Interviewer: A histidine marks one end of this helical site on a DUF1090 domain-containing protein from Shewanella, and the binder is a 66-residue minibinder.

The target sequence is: MLIKYHTYILVFGLVFSGLAWADELATTGCAAKLATINAELAEAKAAGNQHKVAGLEKAYAEVVNHCADDRLAVERLAKVEALEVKLAERQHELTEAIADGKPMDKINKKRQKIAEVESELAKVRAELTQ

The starting binder is: SEEKKRKKRARRMELVRPTIERMIQELIEANGGPGNLDPNDVALVILRAAALVEILKADDAAEDDD

Structure prediction before any mutation:
Amino acid sequence: MLIKYHTYILVFGLVFSGLAWADELATTGCAAKLATINAELAEAKAAGNQHKVAGLEKAYAEVVNHCADDRLAVERLAKVEALEVKLAERQHELTEAIADGKPMDKINKKRQKIAEVESELAKVRAELTQ
Amino acid sequence: SEEKKRKKRARRMELVRPTIERMIQELIEANGGPGNLDPNDVALVILRAAALVEILKADDAAEDDD
């Protein structure tokens, strides 16, 4: 339990420091990999080592594709998780409205909001598995 | 009212916290423990959690307060 504590503090601190920090961290990791490969490409070209140039060009393309795939996956997972939070909020609002004795038209409106979120959630989840 | 908005933000945070804690637990398990976390995996979890927060903020700004 205490070993996990430092990881939680780090992640929560960085997330709530701002999106610009998180985006810069992820972008810097990919940019650093590409910069390293570009430096190696320049050396291989200067040395006339065409076999190494071809290998490094392939490695560059693989890093570009992998970084794009990672970001897309993160964005889709975050969307699903946001919709799950919204669903829980709408369900709580319905429960509260029933407990407060709100009129049926307000209760039905809240049910409709839940159905809208459930529909969007199902759509985004289907995109993840395809 | 300002009290109503404060309660809504607090409830949202109560819902978001366990989601982010689950992301962290999944990261730790995938890496075989908290002592061997791959920095690239950590960066992706931070981006995922930050994106979650930003999507919810944007949704709040666009939501009608009926």

How do they meet?

Designer: Every structure and outcome here is a computed prediction, with no experimental check. The binder uses two helices joined by a loop. Its R11 reaches that histidine, target H92, while its nonpolar side chains cover target V11, F12, L14 and V15 on one side, and V74, A78, A82 and V85 on the other.

Interviewer: What does Q25E+L52P do in the first round?

Designer: Predicted binding is far weaker. Binder L52, in the second helix, originally rests against target E81 and A82, while binder Q25 only grazes target K4 and Y8. The variant cannot be placed reliably. Proline disrupts helices and is the likelier culprit, though the mutations are not separated. The start remains the current lead.

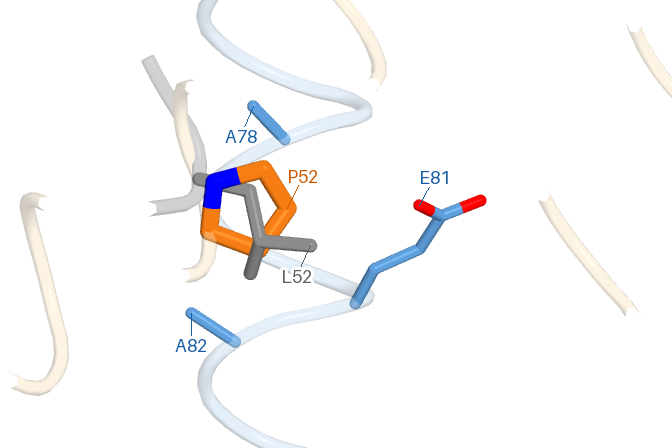
L52P near target A78, E81 and A82, with the old side chain gray, the new one orange and target residues blue. The close-ups each come from a single predicted structure, whose polar contacts are dashed; the text counts only contacts that most of the models share.

Interviewer: How about M23R+L37H?

Designer: It underperforms badly in silico and is dropped. Beforehand, L37 in the binder's loop touches target T7, and M23 in its first helix just reaches target E81. Afterward there is no dependable binding arrangement. Both mutations make a nonpolar position polar, and either could be responsible.

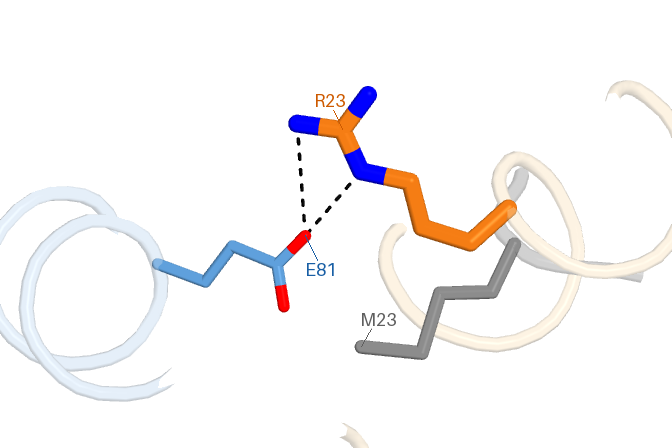
M23R beside target E81.

Interviewer: And M23R+I46G?

Designer: That is computed to be very unfavorable, so the start stays. Binder I46, in the second helix, sits among target V11, L14 and A22. Glycine removes that side chain and tends to loosen helices, but with M23R also present and the placement uncertain, neither takes the blame alone.

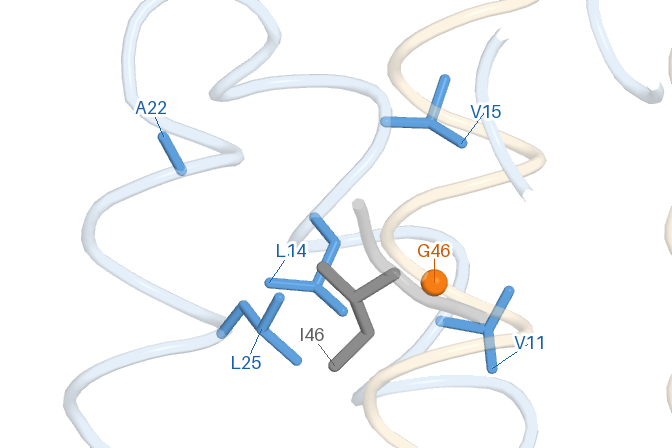
I46G with target V11, L14, V15, A22 and L25.

Interviewer: What happens with L44Q+I46A?

Designer: Predicted binding is weaker, and the pair is set aside. Binder L44, in the second helix, lies against target D70 and V74, whereas glutamine only skims V74. Binder A46 retains target L14 but loses V11 and A22. The combined loss of nonpolar contact is a plausible cause.

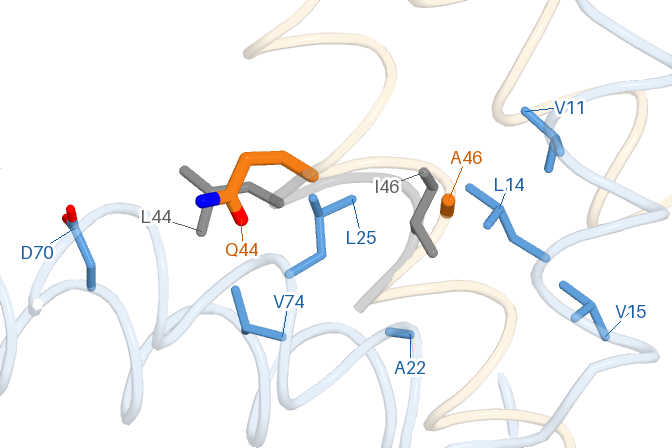
I46A and L44Q with target V11, L14, V15, A22, L25, D70 and V74.

Interviewer: How does A51L+L56T compare?

Designer: It outperforms the start in silico and becomes the current lead. In the binder's second helix, A51 hardly reaches target L19 and A78, while leucine settles against both and E75. Binder T56 largely gives up the old leucine's contact with target A82 and V85. Filling the space between two target helices probably outweighs that loss.

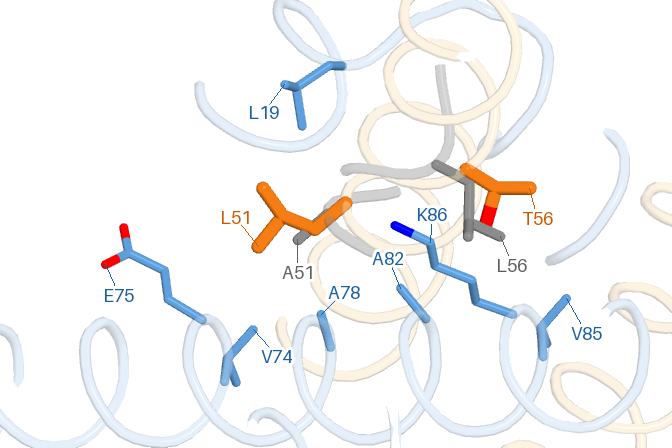
A51L and L56T with target L19, V74, E75, A78, A82, V85 and K86.

Interviewer: What comes of A43V+L52A?

Designer: Predicted binding is much weaker, and neither mutation is kept. In the current lead, binder A43 meets target L25 and A26, and binder L52 meets target E81 and A82. The variant has no trustworthy placement. Valine may crowd a tight spot, alanine may leave a gap, or both.

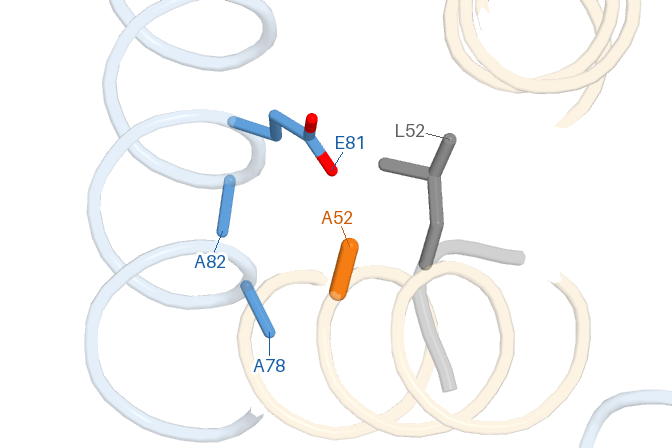
L52A near target A78, E81 and A82.

Interviewer: And the round with I24E+A49K?

Designer: It is computed to be strongly unfavorable and is discarded. Binder I24, in the first helix, contacts target Y8, V11 and F12, and binder A49, in the second, contacts target V15. Neither replacement holds a consistent contact, and the binder shifts. This greasy surface presumably cannot compensate for burying charges.

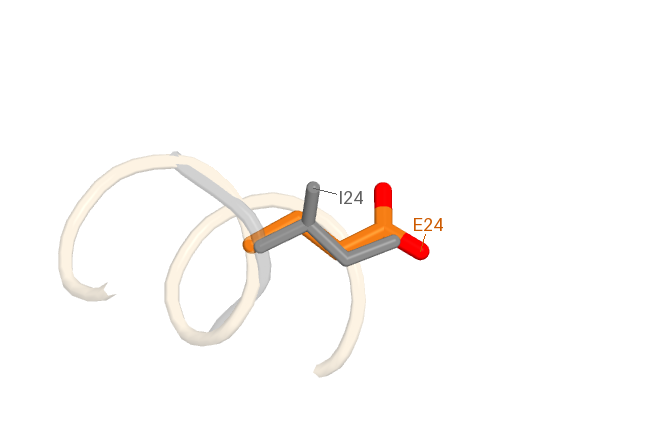
I24E, with the old binder laid onto the new pose and no target residue close enough to draw.

Interviewer: What about N40Y+I46A?

Designer: Predicted binding is stronger, making this the current lead. Binder N40, early in the second helix, only brushes target G29 and K33. Tyrosine lies against target G29, C30, K33 and D70 and hydrogen bonds to D70, while binder D38 gains a salt bridge to target K33. Binder A46 again keeps only target L14. The tyrosine is the likelier contributor, since the target's glycine leaves room for a ring and its aspartate suits a hydroxyl.

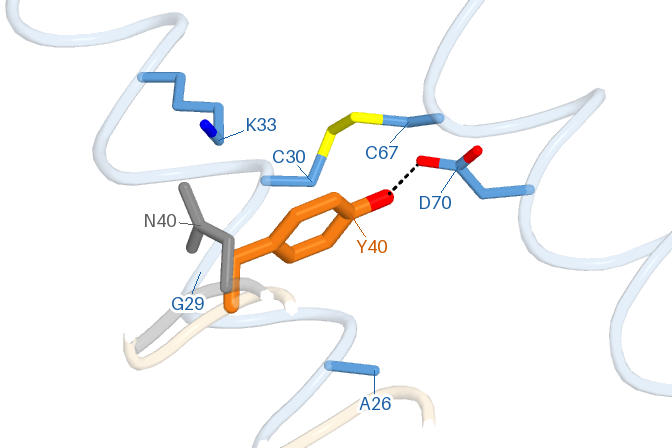
N40Y with target A26, G29, C30, K33, C67 and D70.

Interviewer: How does M23R+A50L+D66G fare?

Designer: It underperforms in silico, so the current lead stands. Binder R23 forms a salt bridge with target E81, and binder L50 adds target G13, L14 and G18 to alanine's contact with L19. However, binder I20 and E21 lose target F12, and the binder's last residue loses a backbone hydrogen bond to target K110. The added bulk may ease the first helix off the aromatic patch.

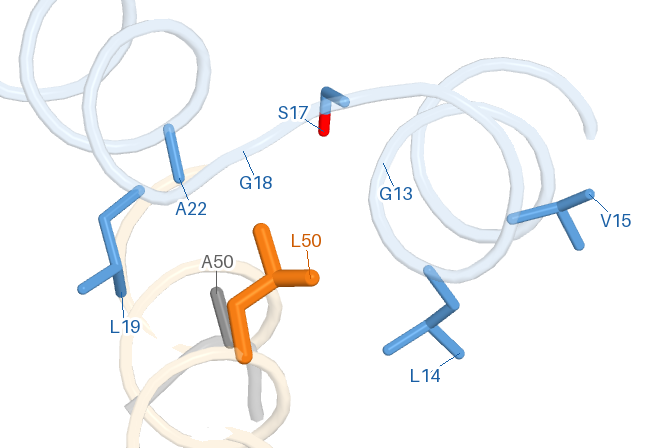
A50L with target G13, L14, V15, S17, G18, L19 and A22.

Interviewer: What does Y40D+L44W+I55V do?

Designer: The combination is computed to be unfavorable and is not kept. Binder D40 trades the ring's contacts for a salt bridge to target K33, which binder D38 loses. Binder W44 reaches target A26 and R71 but leaves V74, and binder V55 keeps target A82 but not A78. The new contacts apparently fail to repay those lost.

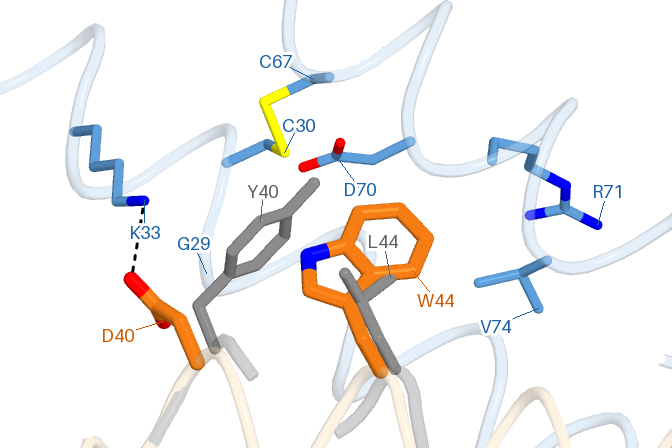
L44W and Y40D with target G29, C30, K33, C67, D70, R71 and V74.

Interviewer: And E21M+I55M+D60M?

Designer: This set is computed to be favorable, and all three join the current lead. Binder M21 touches target Y8 and F12 as glutamate does, but an uncharged chain may suit those rings better. Binder M55 adds target K79 to A78 and A82. Binder position 60 has no lasting target contact either way. Which mutation matters is unresolved here.

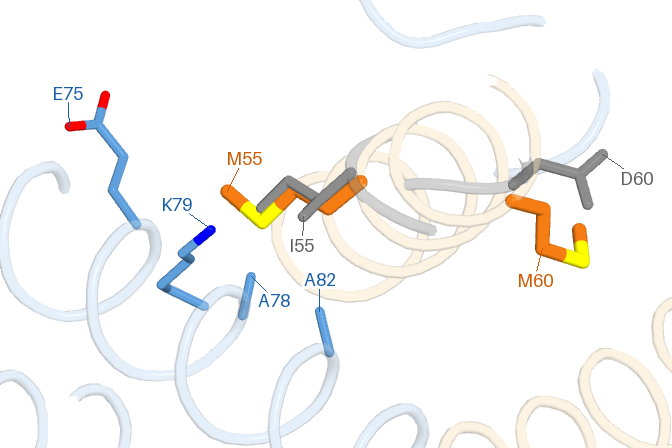
I55M and D60M with target E75, A78, K79 and A82.

Interviewer: What follows from Y40Q+L51A?

Designer: Predicted binding is weaker, so neither carries forward. Binder Q40 hydrogen bonds to the backbone of target A26 and C30 but loses the tyrosine's contacts with C67 and D70. Binder A51 loses target E75 and scarcely reaches L19 and A78. Both smaller side chains probably leave space unfilled.

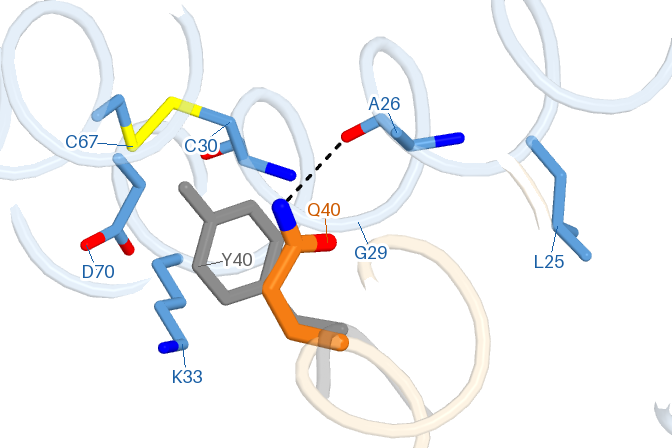
Y40Q with target L25, A26, G29, C30, K33, C67 and D70.

Interviewer: How about R12F+Y40T?

Designer: It underperforms by a wide margin in silico and is dropped. Binder R12, in the first helix, lies along target V85 and E89, whereas phenylalanine finds no stable partner. Binder T40 merely grazes target G29, and binder K8 loses its salt bridge to target E93. The interface seems to loosen at both ends.

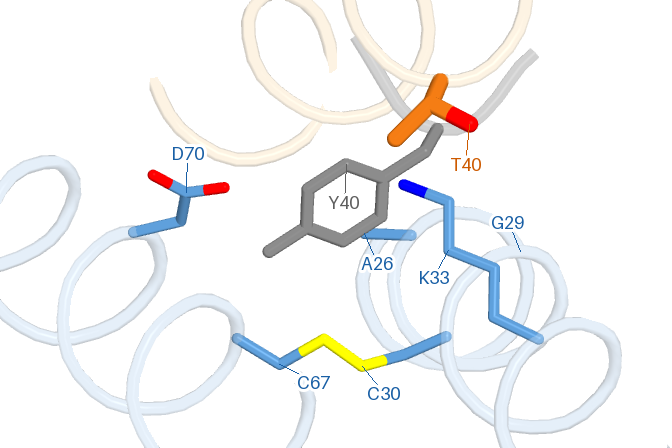
Y40T with target A26, G29, C30, K33, C67 and D70.

Interviewer: What happens with P34A+L47V?

Designer: Predicted binding is about the same, and the current lead stays. In the binder's loop, A34 touches target I3 and K4 just as proline does. In its second helix, V47 keeps target A22 and V74 but loses D23 and R71, suggesting that the nonpolar contacts may be enough there.

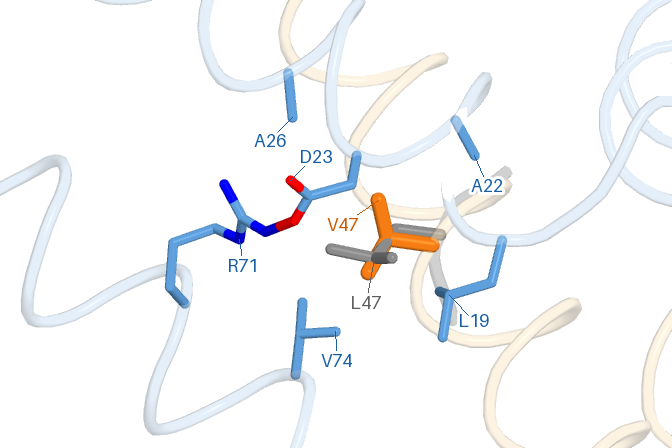
L47V with target L19, A22, D23, A26, R71 and V74.

Interviewer: And A46I+M55I?

Designer: It roughly matches the current lead in silico without replacing it. Binder I46 adds target V11, V15, A22 and L25 to L14, while binder I55 meets target A78, K79 and A82 as methionine does. The contacts do not explain why the extra coverage brings no gain.

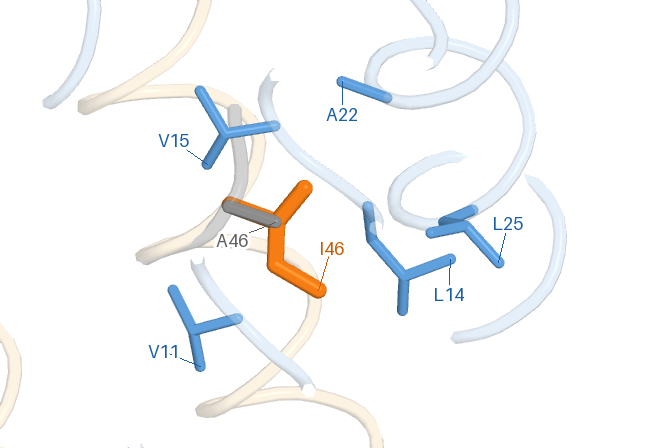
A46I with target V11, L14, V15, A22 and L25.

Interviewer: How does R11N+M23K+T56M turn out?

Designer: Predicted binding is far weaker, and none is retained. Binder N11 loses arginine's salt bridge to target E89 and its contact with H92. Binder K23 gains target E81, V85 and a salt bridge to E84, and binder M56 sits more fully on target A82 and V85. Yet binder R12 and L15 both lose that valine, so the new side chains may displace existing partners.

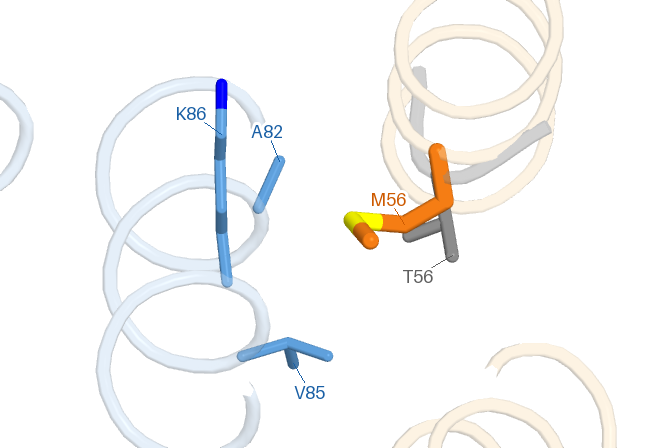
T56M near target A82, V85 and K86.

Interviewer: What about Y40K+L52D?

Designer: That pair is computed to be highly unfavorable and is discarded. With no reliable placement, neither binder Y40's hydrogen bond to target D70 nor binder L52's contact with target E81 and A82 has a clear replacement. Like charges may contribute, since lysine would sit near target K33 and aspartate near target E81.

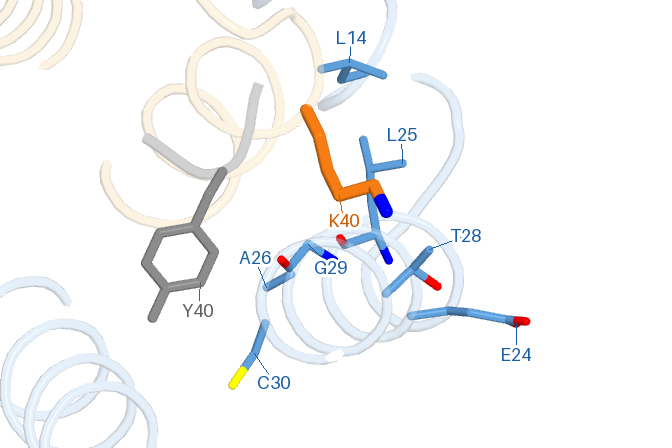
Y40K, with the variant laid onto the earlier design's pose, alongside target L14, E24, L25, A26, T28, G29 and C30.

Interviewer: What does R11L+Y40N do?

Designer: It underperforms in silico, leaving the current lead in place. Binder L11 still touches target E89 and H92 but cannot form a salt bridge. Binder N40 only skims target G29 and K33 and loses the hydrogen bond to D70. This again points toward tyrosine, though the lost charge could matter too.

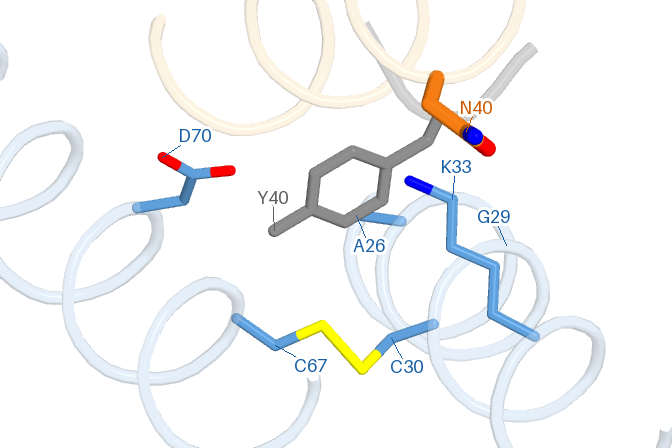
Y40N with target A26, G29, C30, K33, C67 and D70.

Interviewer: And A43S+M55I?

Designer: Predicted binding is essentially unchanged, so the current lead holds. Binder S43 keeps alanine's contacts with target L25 and A26, and binder I55 keeps target A78, K79 and A82. Serine is presumably small enough to fit.

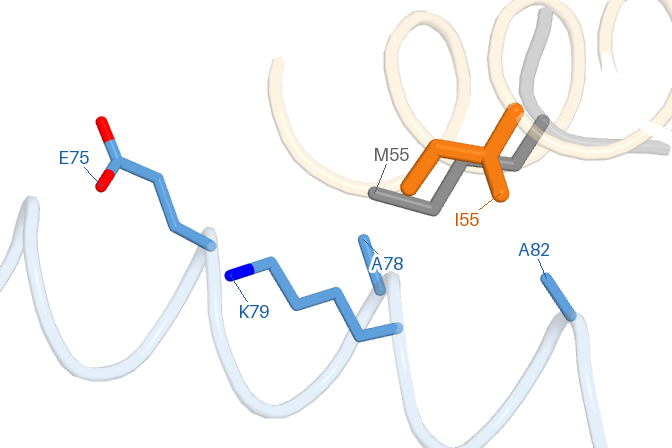
M55I with target E75, A78, K79 and A82.

Interviewer: Which design ranks highest overall?

Designer: The one carrying E21M+N40Y+I46A+A51L+I55M+L56T+D60M. Its predicted binding is far stronger than the start's, and its interface is modelled with confidence.

Its sequence is: SEEKKRKKRARRMELVRPTIMRMIQELIEANGGPGNLDPYDVALVALRAALLVEMTKADMAAEDDD

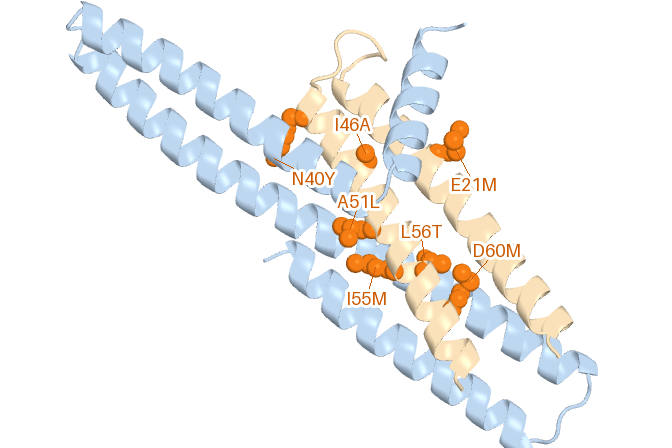
The whole final complex, with the target pale blue, the binder pale orange and side chains that differ from the start as orange spheres.

Interviewer: So what does this target want from a binder?

Designer: Because mutations come in groups, single-position preferences are inferences. The predictions favor tyrosine at binder position 40, covering target G29 and C30 and hydrogen bonding to D70. They favor leucines at binder 51, spanning target L19 and A78, and at binder 52, against target E81 and A82. Nonpolar side chains at binder 21 and 24 suit target Y8 and F12, as binder L44 suits target V74. Around that core, binder K8, R11 and D38 pair with target E93, E89 and K33, respectively.

Within the binder, the predictions tolerate alanine or serine at 43, alanine or isoleucine at 46, leucine or valine at 47, and methionine or isoleucine at 55. They disfavor designs that put charges at 24 and 49, place a positive residue at 23, or replace Y40 or L52. Above all, they favor filling open space while keeping the existing contacts of both helices.